Q: The target is a DUF192 domain-containing protein from candidate-phyla bacteria: MRGGEAVNKLLPYIFLLCLFLSCKEKKTLIYVGGIPLQIQVADSPGERERGLSGRKKIDGGMLFVFEEEGIHPFWMKDTYIPLSIAFIDRDGVIVSIRHMEPLYENRLYVPPKPILYTLEVEMGWYEKNGVNVGDSVTVRR

The starting design is a 67-residue minibinder: MEPDVDDLERFRARAGGKRYTLYRIRTPDGRLWLVIRLVEGPPEDDLVLQLDEEEFEEVLEAFEEVD

In silico complex, binder last:
Amino acid sequence: MRGGEAVNKLLPYIFLLCLFLSCKEKKTLIYVGGIPLQIQVADSPGERERGLSGRKKIDGGMLFVFEEEGIHPFWMKDTYIPLSIAFIDRDGVIVSIRHMEPLYENRLYVPPKPILYTLEVEMGWYEKNGVNVGDSVTVRR
Amino acid sequence: MEPDVDDLERFRARAGGKRYTLYRIRTPDGRLWLVIRLVEGPPEDDLVLQLDEEEFEEVLEAFEEVD
């Protein structure tokens, strides 16, 4: 009886640990205007609603993935980190970049057109890396 | 982060000789938002209002909805 059975006997603890690790292990390498960036993925309603809220530091960024292209508003509720957001169409093209201040709690950020993804990074990251509207984002190599 | 909005409606409207796109958005915390976007303007210039239902209807009276 090897690893598989030990895992089964620890199932209650493994279940809790897997949930914990799943939340921490959803990392993906993407390329933003050719710049490699390791980010967390939010591809469920709960993950998208949590976003980066409550965090005191950012780990690369967060890519939001929607099931359908559409108008998906964003806000900075309970979000302490100054962020920039790229709104990205279904072809992976950045259509808008906005700065989002944590002190402006009564703001909604509404994309200029339907989008399928967004990418939140530390404020100023796009400018620092020469990334502009019209640049492409690829989710994987 | 993305609020999982309960409702989002889009309207075309006119006021003062200008054309607007209006968004009515209800967020899960129960707030009602009116986003007023000049059709020829950038999203950075959006006027974002947080209103109750009565205030929402009063502000909408300043606009002529178009098809």

How does it sit?

A: The binder's first three residues lie against target Arg48, Phe74 and Trp75. Its strands cover target Ile71, Pro73, Leu108 and Val110, and a loop reaches target Arg98 and Pro112. All structures and effects on binding here are computed, not measured.

Q: The first round is R31S+R37M+P43D. Binder Arg31 grazes target Trp75, Arg37 hydrogen-bonds to the target's Val110 and Pro111 backbone, and Pro43 touches target Pro112. Is this predicted to strengthen or weaken binding?

A: Neither; predicted binding stays about the same. Binder Asp43 gains a salt bridge with target Arg98, while Met37 trades hydrogen bonds for packing, so the effects may cancel. Only improvements replace the parent sequence, the best design so far.

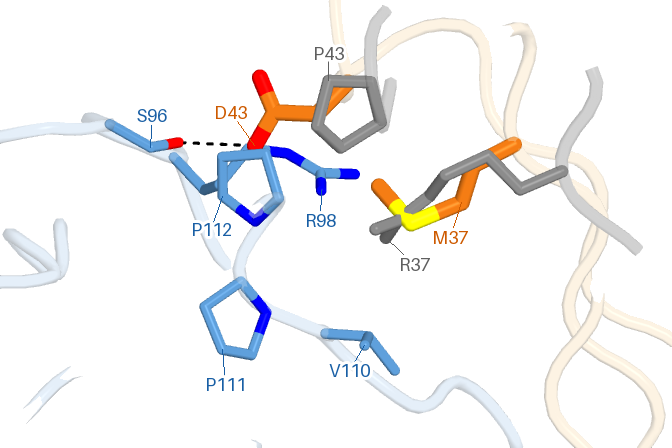
P43D and R37M near target Arg98, Val110 and Pro112, with old side chains gray, new ones orange and target residues blue. The close-ups each come from a single predicted structure, whose polar contacts are dashed; some don't hold up in repeat predictions, and the text doesn't count them.

Q: Binder Glu2 forms a salt bridge with target Arg48, and Asp29 with target Lys77 while touching target Trp75. How does E2Q+D29E compare with the parent sequence?

A: It is predicted to bind more weakly. Binder Gln2 swaps its salt bridge for a hydrogen bond. Binder Glu29 keeps its bridge, but it and Thr27 leave target Trp75, which may be the cost.

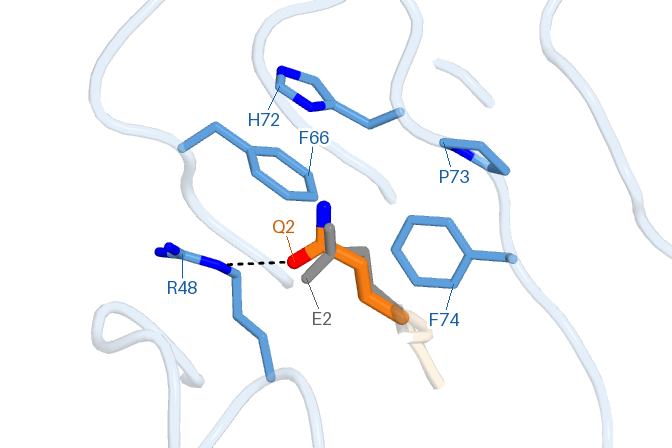
E2Q beside target Arg48, Phe66 and Phe74.

Q: D4P+D29E+W33F also changes binder Asp4, which grazes target Glu49, and Trp33, which spans target Trp75 and Asn106 through Leu108. Does it give better affinity?

A: No, poorer predicted affinity. Binder Pro4 meets target Glu49, but Glu29 makes no lasting contact and the smaller Phe33 misses target Arg107. Thinner packing around target Trp75 may contribute.

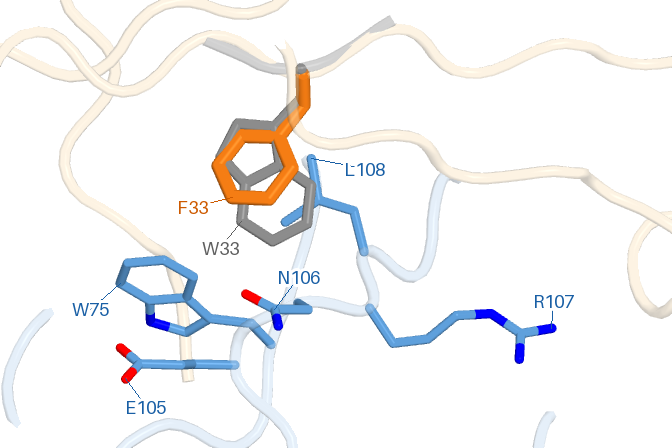
W33F beside target Trp75, Asn106 and Leu108.

Q: Binder Pro3 rests on target Phe74 and Trp75, Leu8 on target Ile71 and Pro73, and Pro43 on target Pro112. Does P3M+L8F+P43Q strengthen or weaken binding?

A: It is predicted to weaken it. Binder Met3 and Gln43 add hydrogen bonds, but Phe8 loses target Pro73 and neighbouring strand contacts drop away. The ring may fit this patch less well than leucine.

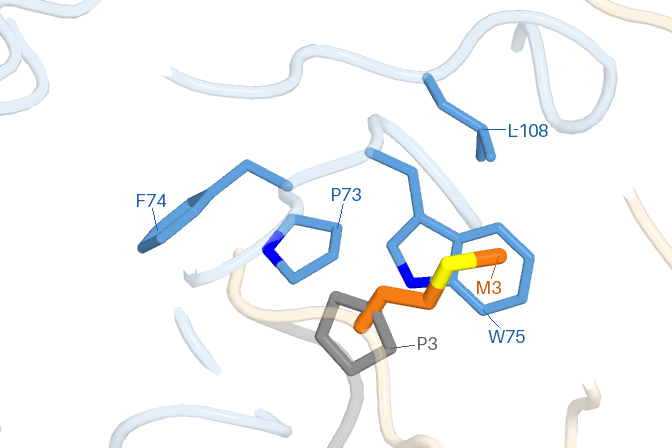
P3M beside target Pro73, Trp75 and Leu108.

Q: E2Q+L8N+R37L alters the binder's contacts with target Arg48, Ile71 and the Val110 backbone. How does it compare?

A: Its modelled binding is weaker. Polar binder Asn8 only brushes target Pro73, and Leu37 touches target Pro112 without arginine's hydrogen bonds. Either loss could matter.

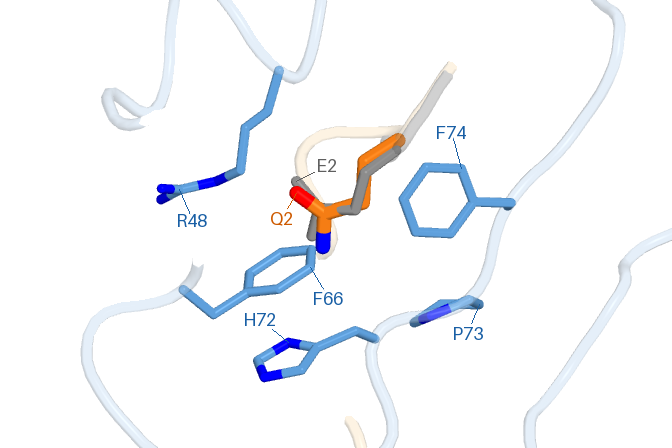
E2Q near target Arg48, Phe66 and Phe74.

Q: Binder Ile25 touches target Leu108 and shares target Pro73 with binder Leu8. Does L8M+I25W improve affinity?

A: No, predicted affinity is poorer. Binder Trp25 spreads over target Ile71, Pro73, Leu108 and Val110, while binder Met8 loses touch. The large ring may displace its neighbour.

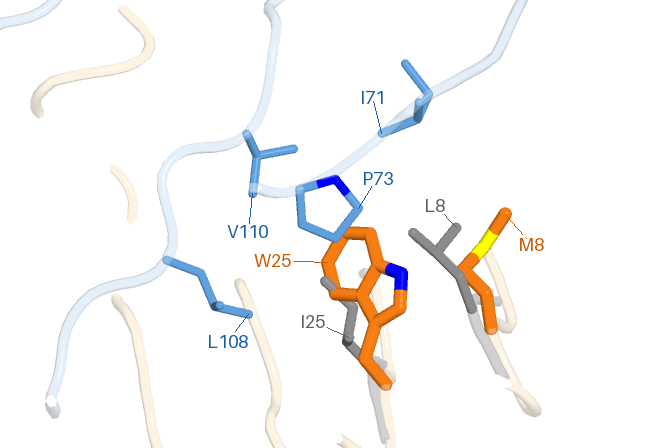
I25W and L8M beside target Ile71, Pro73 and Leu108.

Q: Binder Met1 lies against target Glu49, Arg50 and Trp75, and binder Glu2 against target Arg48, Phe66 and Phe74. Does M1D+E2F+L8M strengthen or weaken binding?

A: It is predicted to weaken it. Binder Phe2 settles among aromatic rings, and Met8 keeps leucine's contacts this time. Binder Asp1 gains hydrogen bonds but approaches target Glu120, so repulsion is a plausible cause.

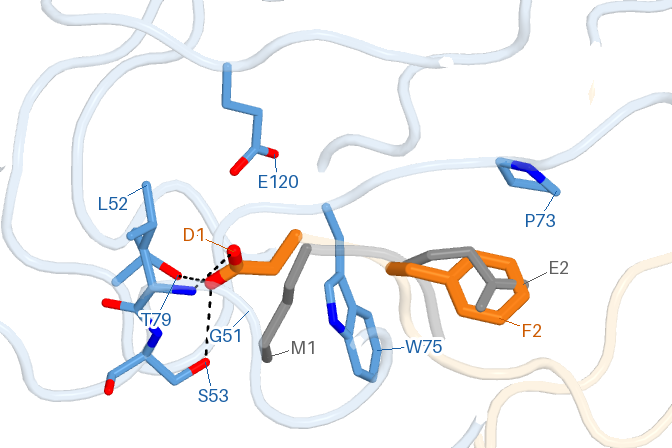
M1D and E2F near target Ser53, Trp75 and Glu120.

Q: Binder Asp29 pairs with target Lys77, Glu44 leans on target Arg98, and Asp46 skims target Val110. How does D29K+E44Q+D46L compare?

A: It is predicted to bind far more weakly, with no reliable placement. Removing three acids and adding lysine probably suits this positively charged surface poorly.

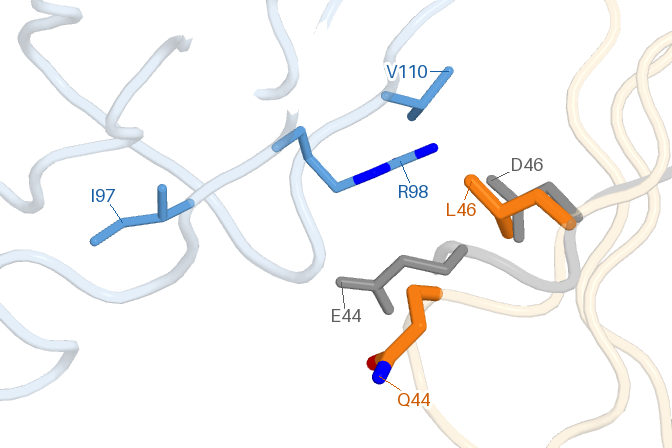
E44Q and D46L laid onto the parent's pose, near target Ile97, Arg98 and Val110.

Q: P3E+L8Y+P43R+E44L replaces binder residues touching target Trp75, Ile71, Pro112 and Arg98, respectively. Is affinity better?

A: No, predicted affinity is far poorer, and the bound arrangement is uncertain. An acid on a nonpolar patch and an arginine near target Arg98 could both be unfavorable.

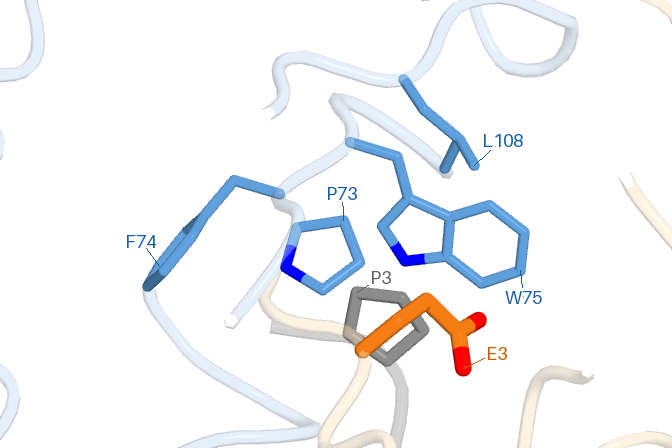
P3E near target Pro73, Phe74 and Trp75.

Q: Binder Tyr23 covers target Ile71 and Val110, while binder Asp29 and Trp33 touch target Trp75. Does Y23F+D29E+W33F strengthen or weaken binding?

A: It is predicted to weaken it. Binder Phe23 keeps tyrosine's contacts, but Phe33 misses target Arg107. As in the other D29E variants, binder positions 27 and 29 release target Trp75, a possible shared cause.

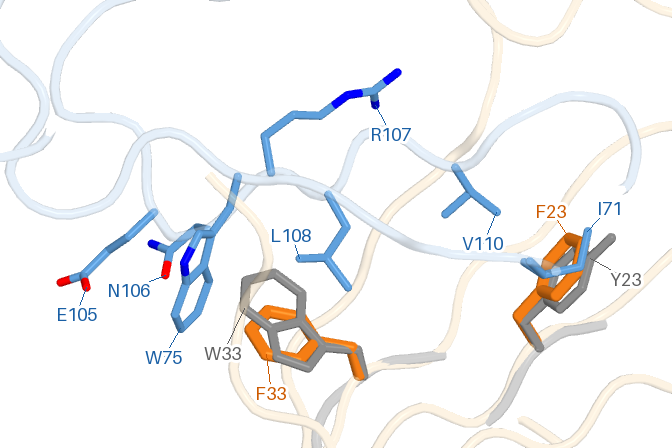
W33F and Y23F beside target Ile71, Trp75 and Val110.

Q: How does M1L+Y23S compare, given binder Met1's contacts around target Trp75 and Tyr23's with target Ile71 and Val110?

A: Its computed binding is weaker. Binder Leu1 no longer reaches target Ser53 or Lys77, and binder Ser23 hardly meets target Val110. Serine is probably too small to replace the ring.

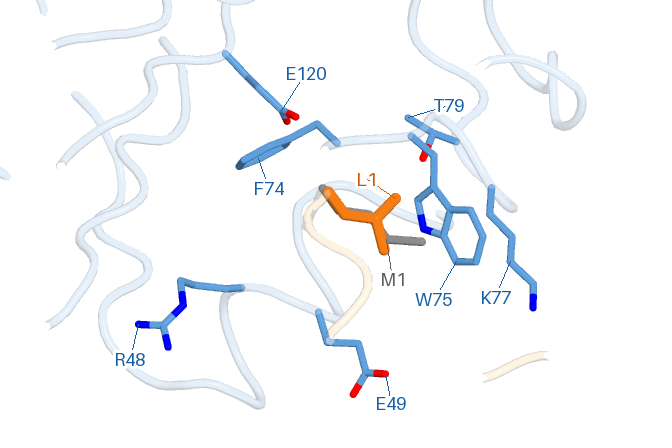
M1L beside target Glu49, Trp75 and Lys77.

Q: E2A+P3L+P43V changes the binder's salt bridge to target Arg48 and its prolines on target Trp75 and Pro112. Does it improve affinity?

A: Yes, predicted affinity is better, and this becomes the parent sequence. Binder Leu3 makes a backbone hydrogen bond with target Pro73 and reaches target Leu108. That may help, although methionine did likewise in a weaker variant. Binder Ala2 keeps the backbone bond to target Arg48, so the salt bridge appears dispensable.

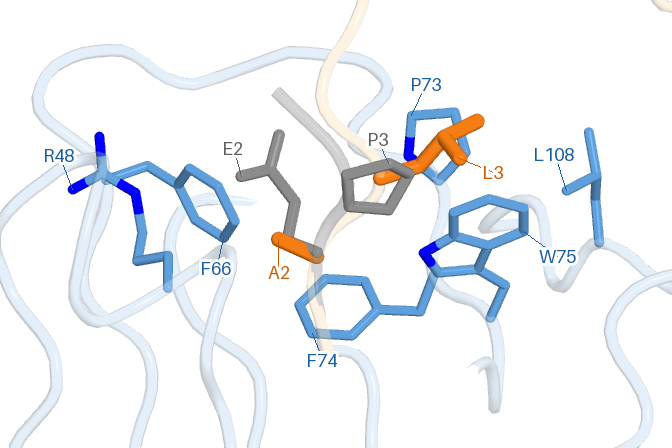
E2A and P3L beside target Arg48, Pro73 and Leu108.

Q: Binder Arg31 now pairs with target Glu105, close to target Lys77, and binder Val35 touches target Val110. Does R31Y+V35I strengthen or weaken binding?

A: Neither; predicted binding is about the same, so the parent sequence stays. Binder Ile35 adds target Leu108 while Tyr31 disengages, perhaps an even trade.

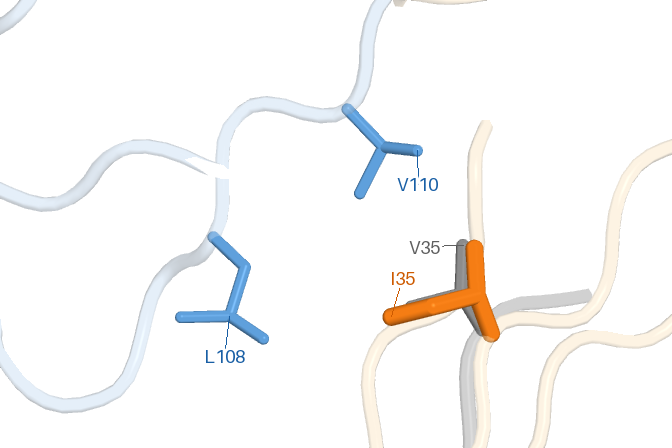
V35I beside target Leu108 and Val110.

Q: Binder Met1 touches target Trp75, Leu8 covers target Ile71 and Pro73, and binder Asp46's backbone bonds to target Arg107. How does M1L+L8E+D46E compare?

A: It is predicted to bind far more weakly, without a dependable docked structure. Putting charge on the nonpolar patch under binder position 8 is a likely culprit.

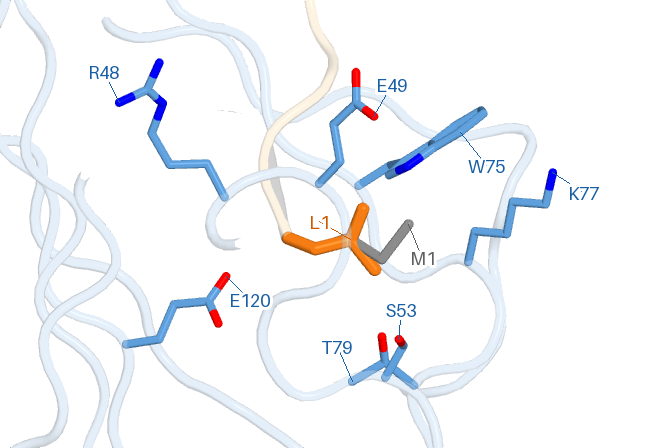
M1L near target Glu49, Trp75 and Glu120.

Q: Binder Met1 contacts target Glu49, Arg50, Trp75 and Lys77, and binder Val48 rests on target Arg107 and Leu108. Does M1G+V48T improve affinity?

A: Yes, predicted affinity is better, and both substitutions carry forward. Binder Gly1 keeps the backbone bond to target Trp75, suggesting no side chain is needed there. Binder Thr48, valine-shaped but with a hydroxyl, adds a possibly helpful hydrogen bond to target Leu108's backbone.

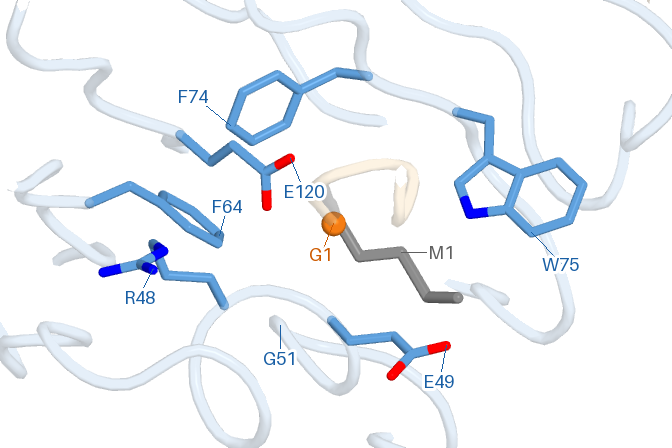
M1G beside target Glu49, Trp75 and Glu120.

Q: Binder Val43 touches target Arg98 and bonds to it through its own backbone, while binder Phe11 and Asp45 make no lasting contact. Does F11I+V43P+D45N strengthen or weaken binding?

A: Neither; predicted binding holds about level, and the parent sequence stays. Binder Pro43 keeps the same contacts and the other two remain unengaged, which probably explains it.

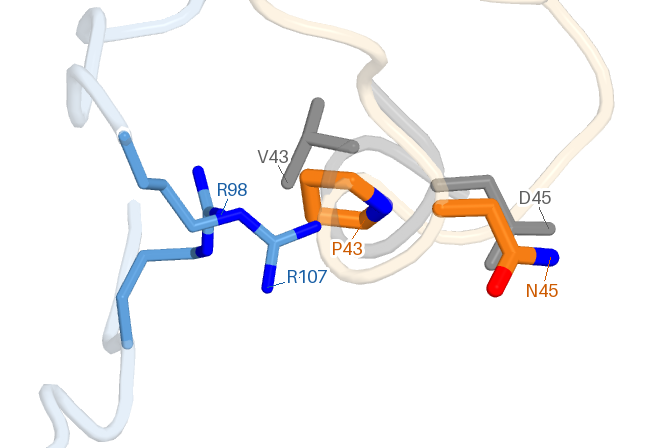
V43P and D45N near target Arg98 and Arg107.

Q: Binder Leu3 sits on target Pro73, Trp75 and Leu108. Binder Glu44's backbone bonds to target Arg107, which binder Asp46 grazes. How does L3K+E44P+D46Y compare?

A: Its modelled binding is far weaker. Binder Lys3 loses packing against target Pro73, Pro44 disengages, and Tyr46 lies on target Arg98 and Val110. Losing two acids near the target's arginines may compound a poorly placed positive charge.

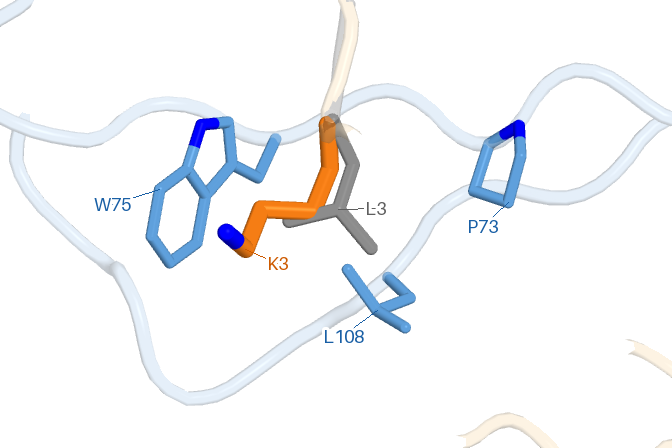
L3K beside target Pro73, Trp75 and Leu108.

Q: Binder Ala2 bonds to target Arg48's backbone, Asp4 neighbours target Glu49, Leu8 touches target Ile71, and Val35 target Val110. Does A2S+D4N+L8H+V35S improve affinity?

A: No, predicted affinity is far poorer. Binder Asn4 hydrogen-bonds to target Glu49, but Ser2 loses the backbone bond, and binder His8 and Ser35 scarcely reach the target. Polar replacements seem to undo the hydrophobic packing.

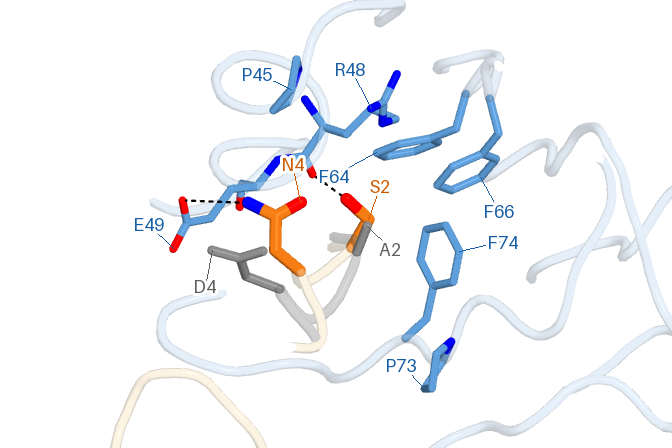
A2S and D4N near target Arg48, Glu49 and Phe74.

Q: Binder Asp4 sits near like-charged target Glu49, and Trp33 covers target Trp75, Asn106 and Leu108. Binder Gln50 grazes target Asn106, and Leu60 has no stable contact. Does D4P+W33F+Q50V+L60V strengthen or weaken binding?

A: It is predicted to strengthen it, and all four are kept. Binder Pro4 rests on target Glu49 and Trp75, while binder Val50 takes over target Asn106 from Phe33. Less repulsion and new packing may help, but D4P and W33F also appeared in a weaker variant with D29E, so context seems to matter.

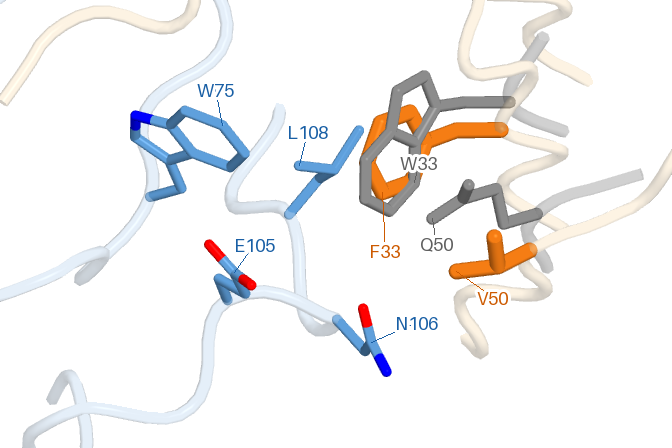
W33F and Q50V beside target Trp75, Asn106 and Leu108.

Q: Which design is best overall?

A: The one combining M1G+E2A+P3L+D4P+W33F+P43V+V48T+Q50V+L60V, predicted to bind far better than the start: GALPVDDLERFRARAGGKRYTLYRIRTPDGRLFLVIRLVEGPVEDDLTLVLDEEEFEEVVEAFEEVD

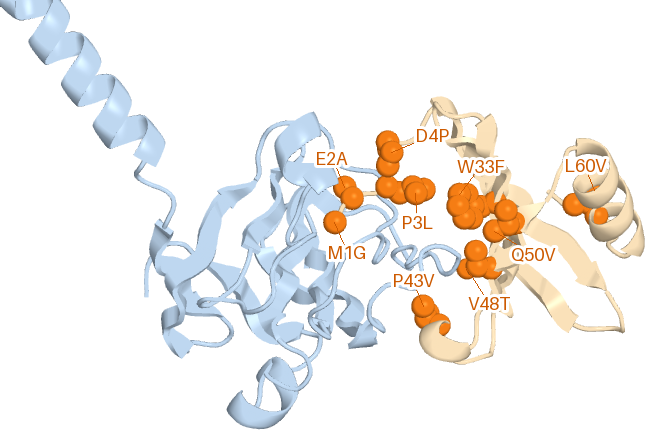
The whole final complex, with the target pale blue, the binder pale orange and side chains that differ from the start as orange spheres.

Q: What does this target want from a binder?

A: The predictions favor an N-terminus that makes backbone hydrogen bonds with target Trp75, Arg48 and Pro73. Small residues at binder positions 1 and 2, leucine at 3 and proline at 4 suit it, though no substitution is tested alone.

They also favor nonpolar cover for target Ile71, Pro73, Trp75, Leu108 and Val110, supplied by binder Leu8, Ile25, Val35 and rings at 23 and 33. Binder Arg37 and Thr48 add hydrogen bonds to the target's backbone, and acids at binder 44 and 46 complement target Arg98 and Arg107.

The predictions argue against replacing binder Leu8 or Asp29, putting charge at 1 or 3, shrinking 23 or 35 to serine, or stripping the acids that face the target's arginines.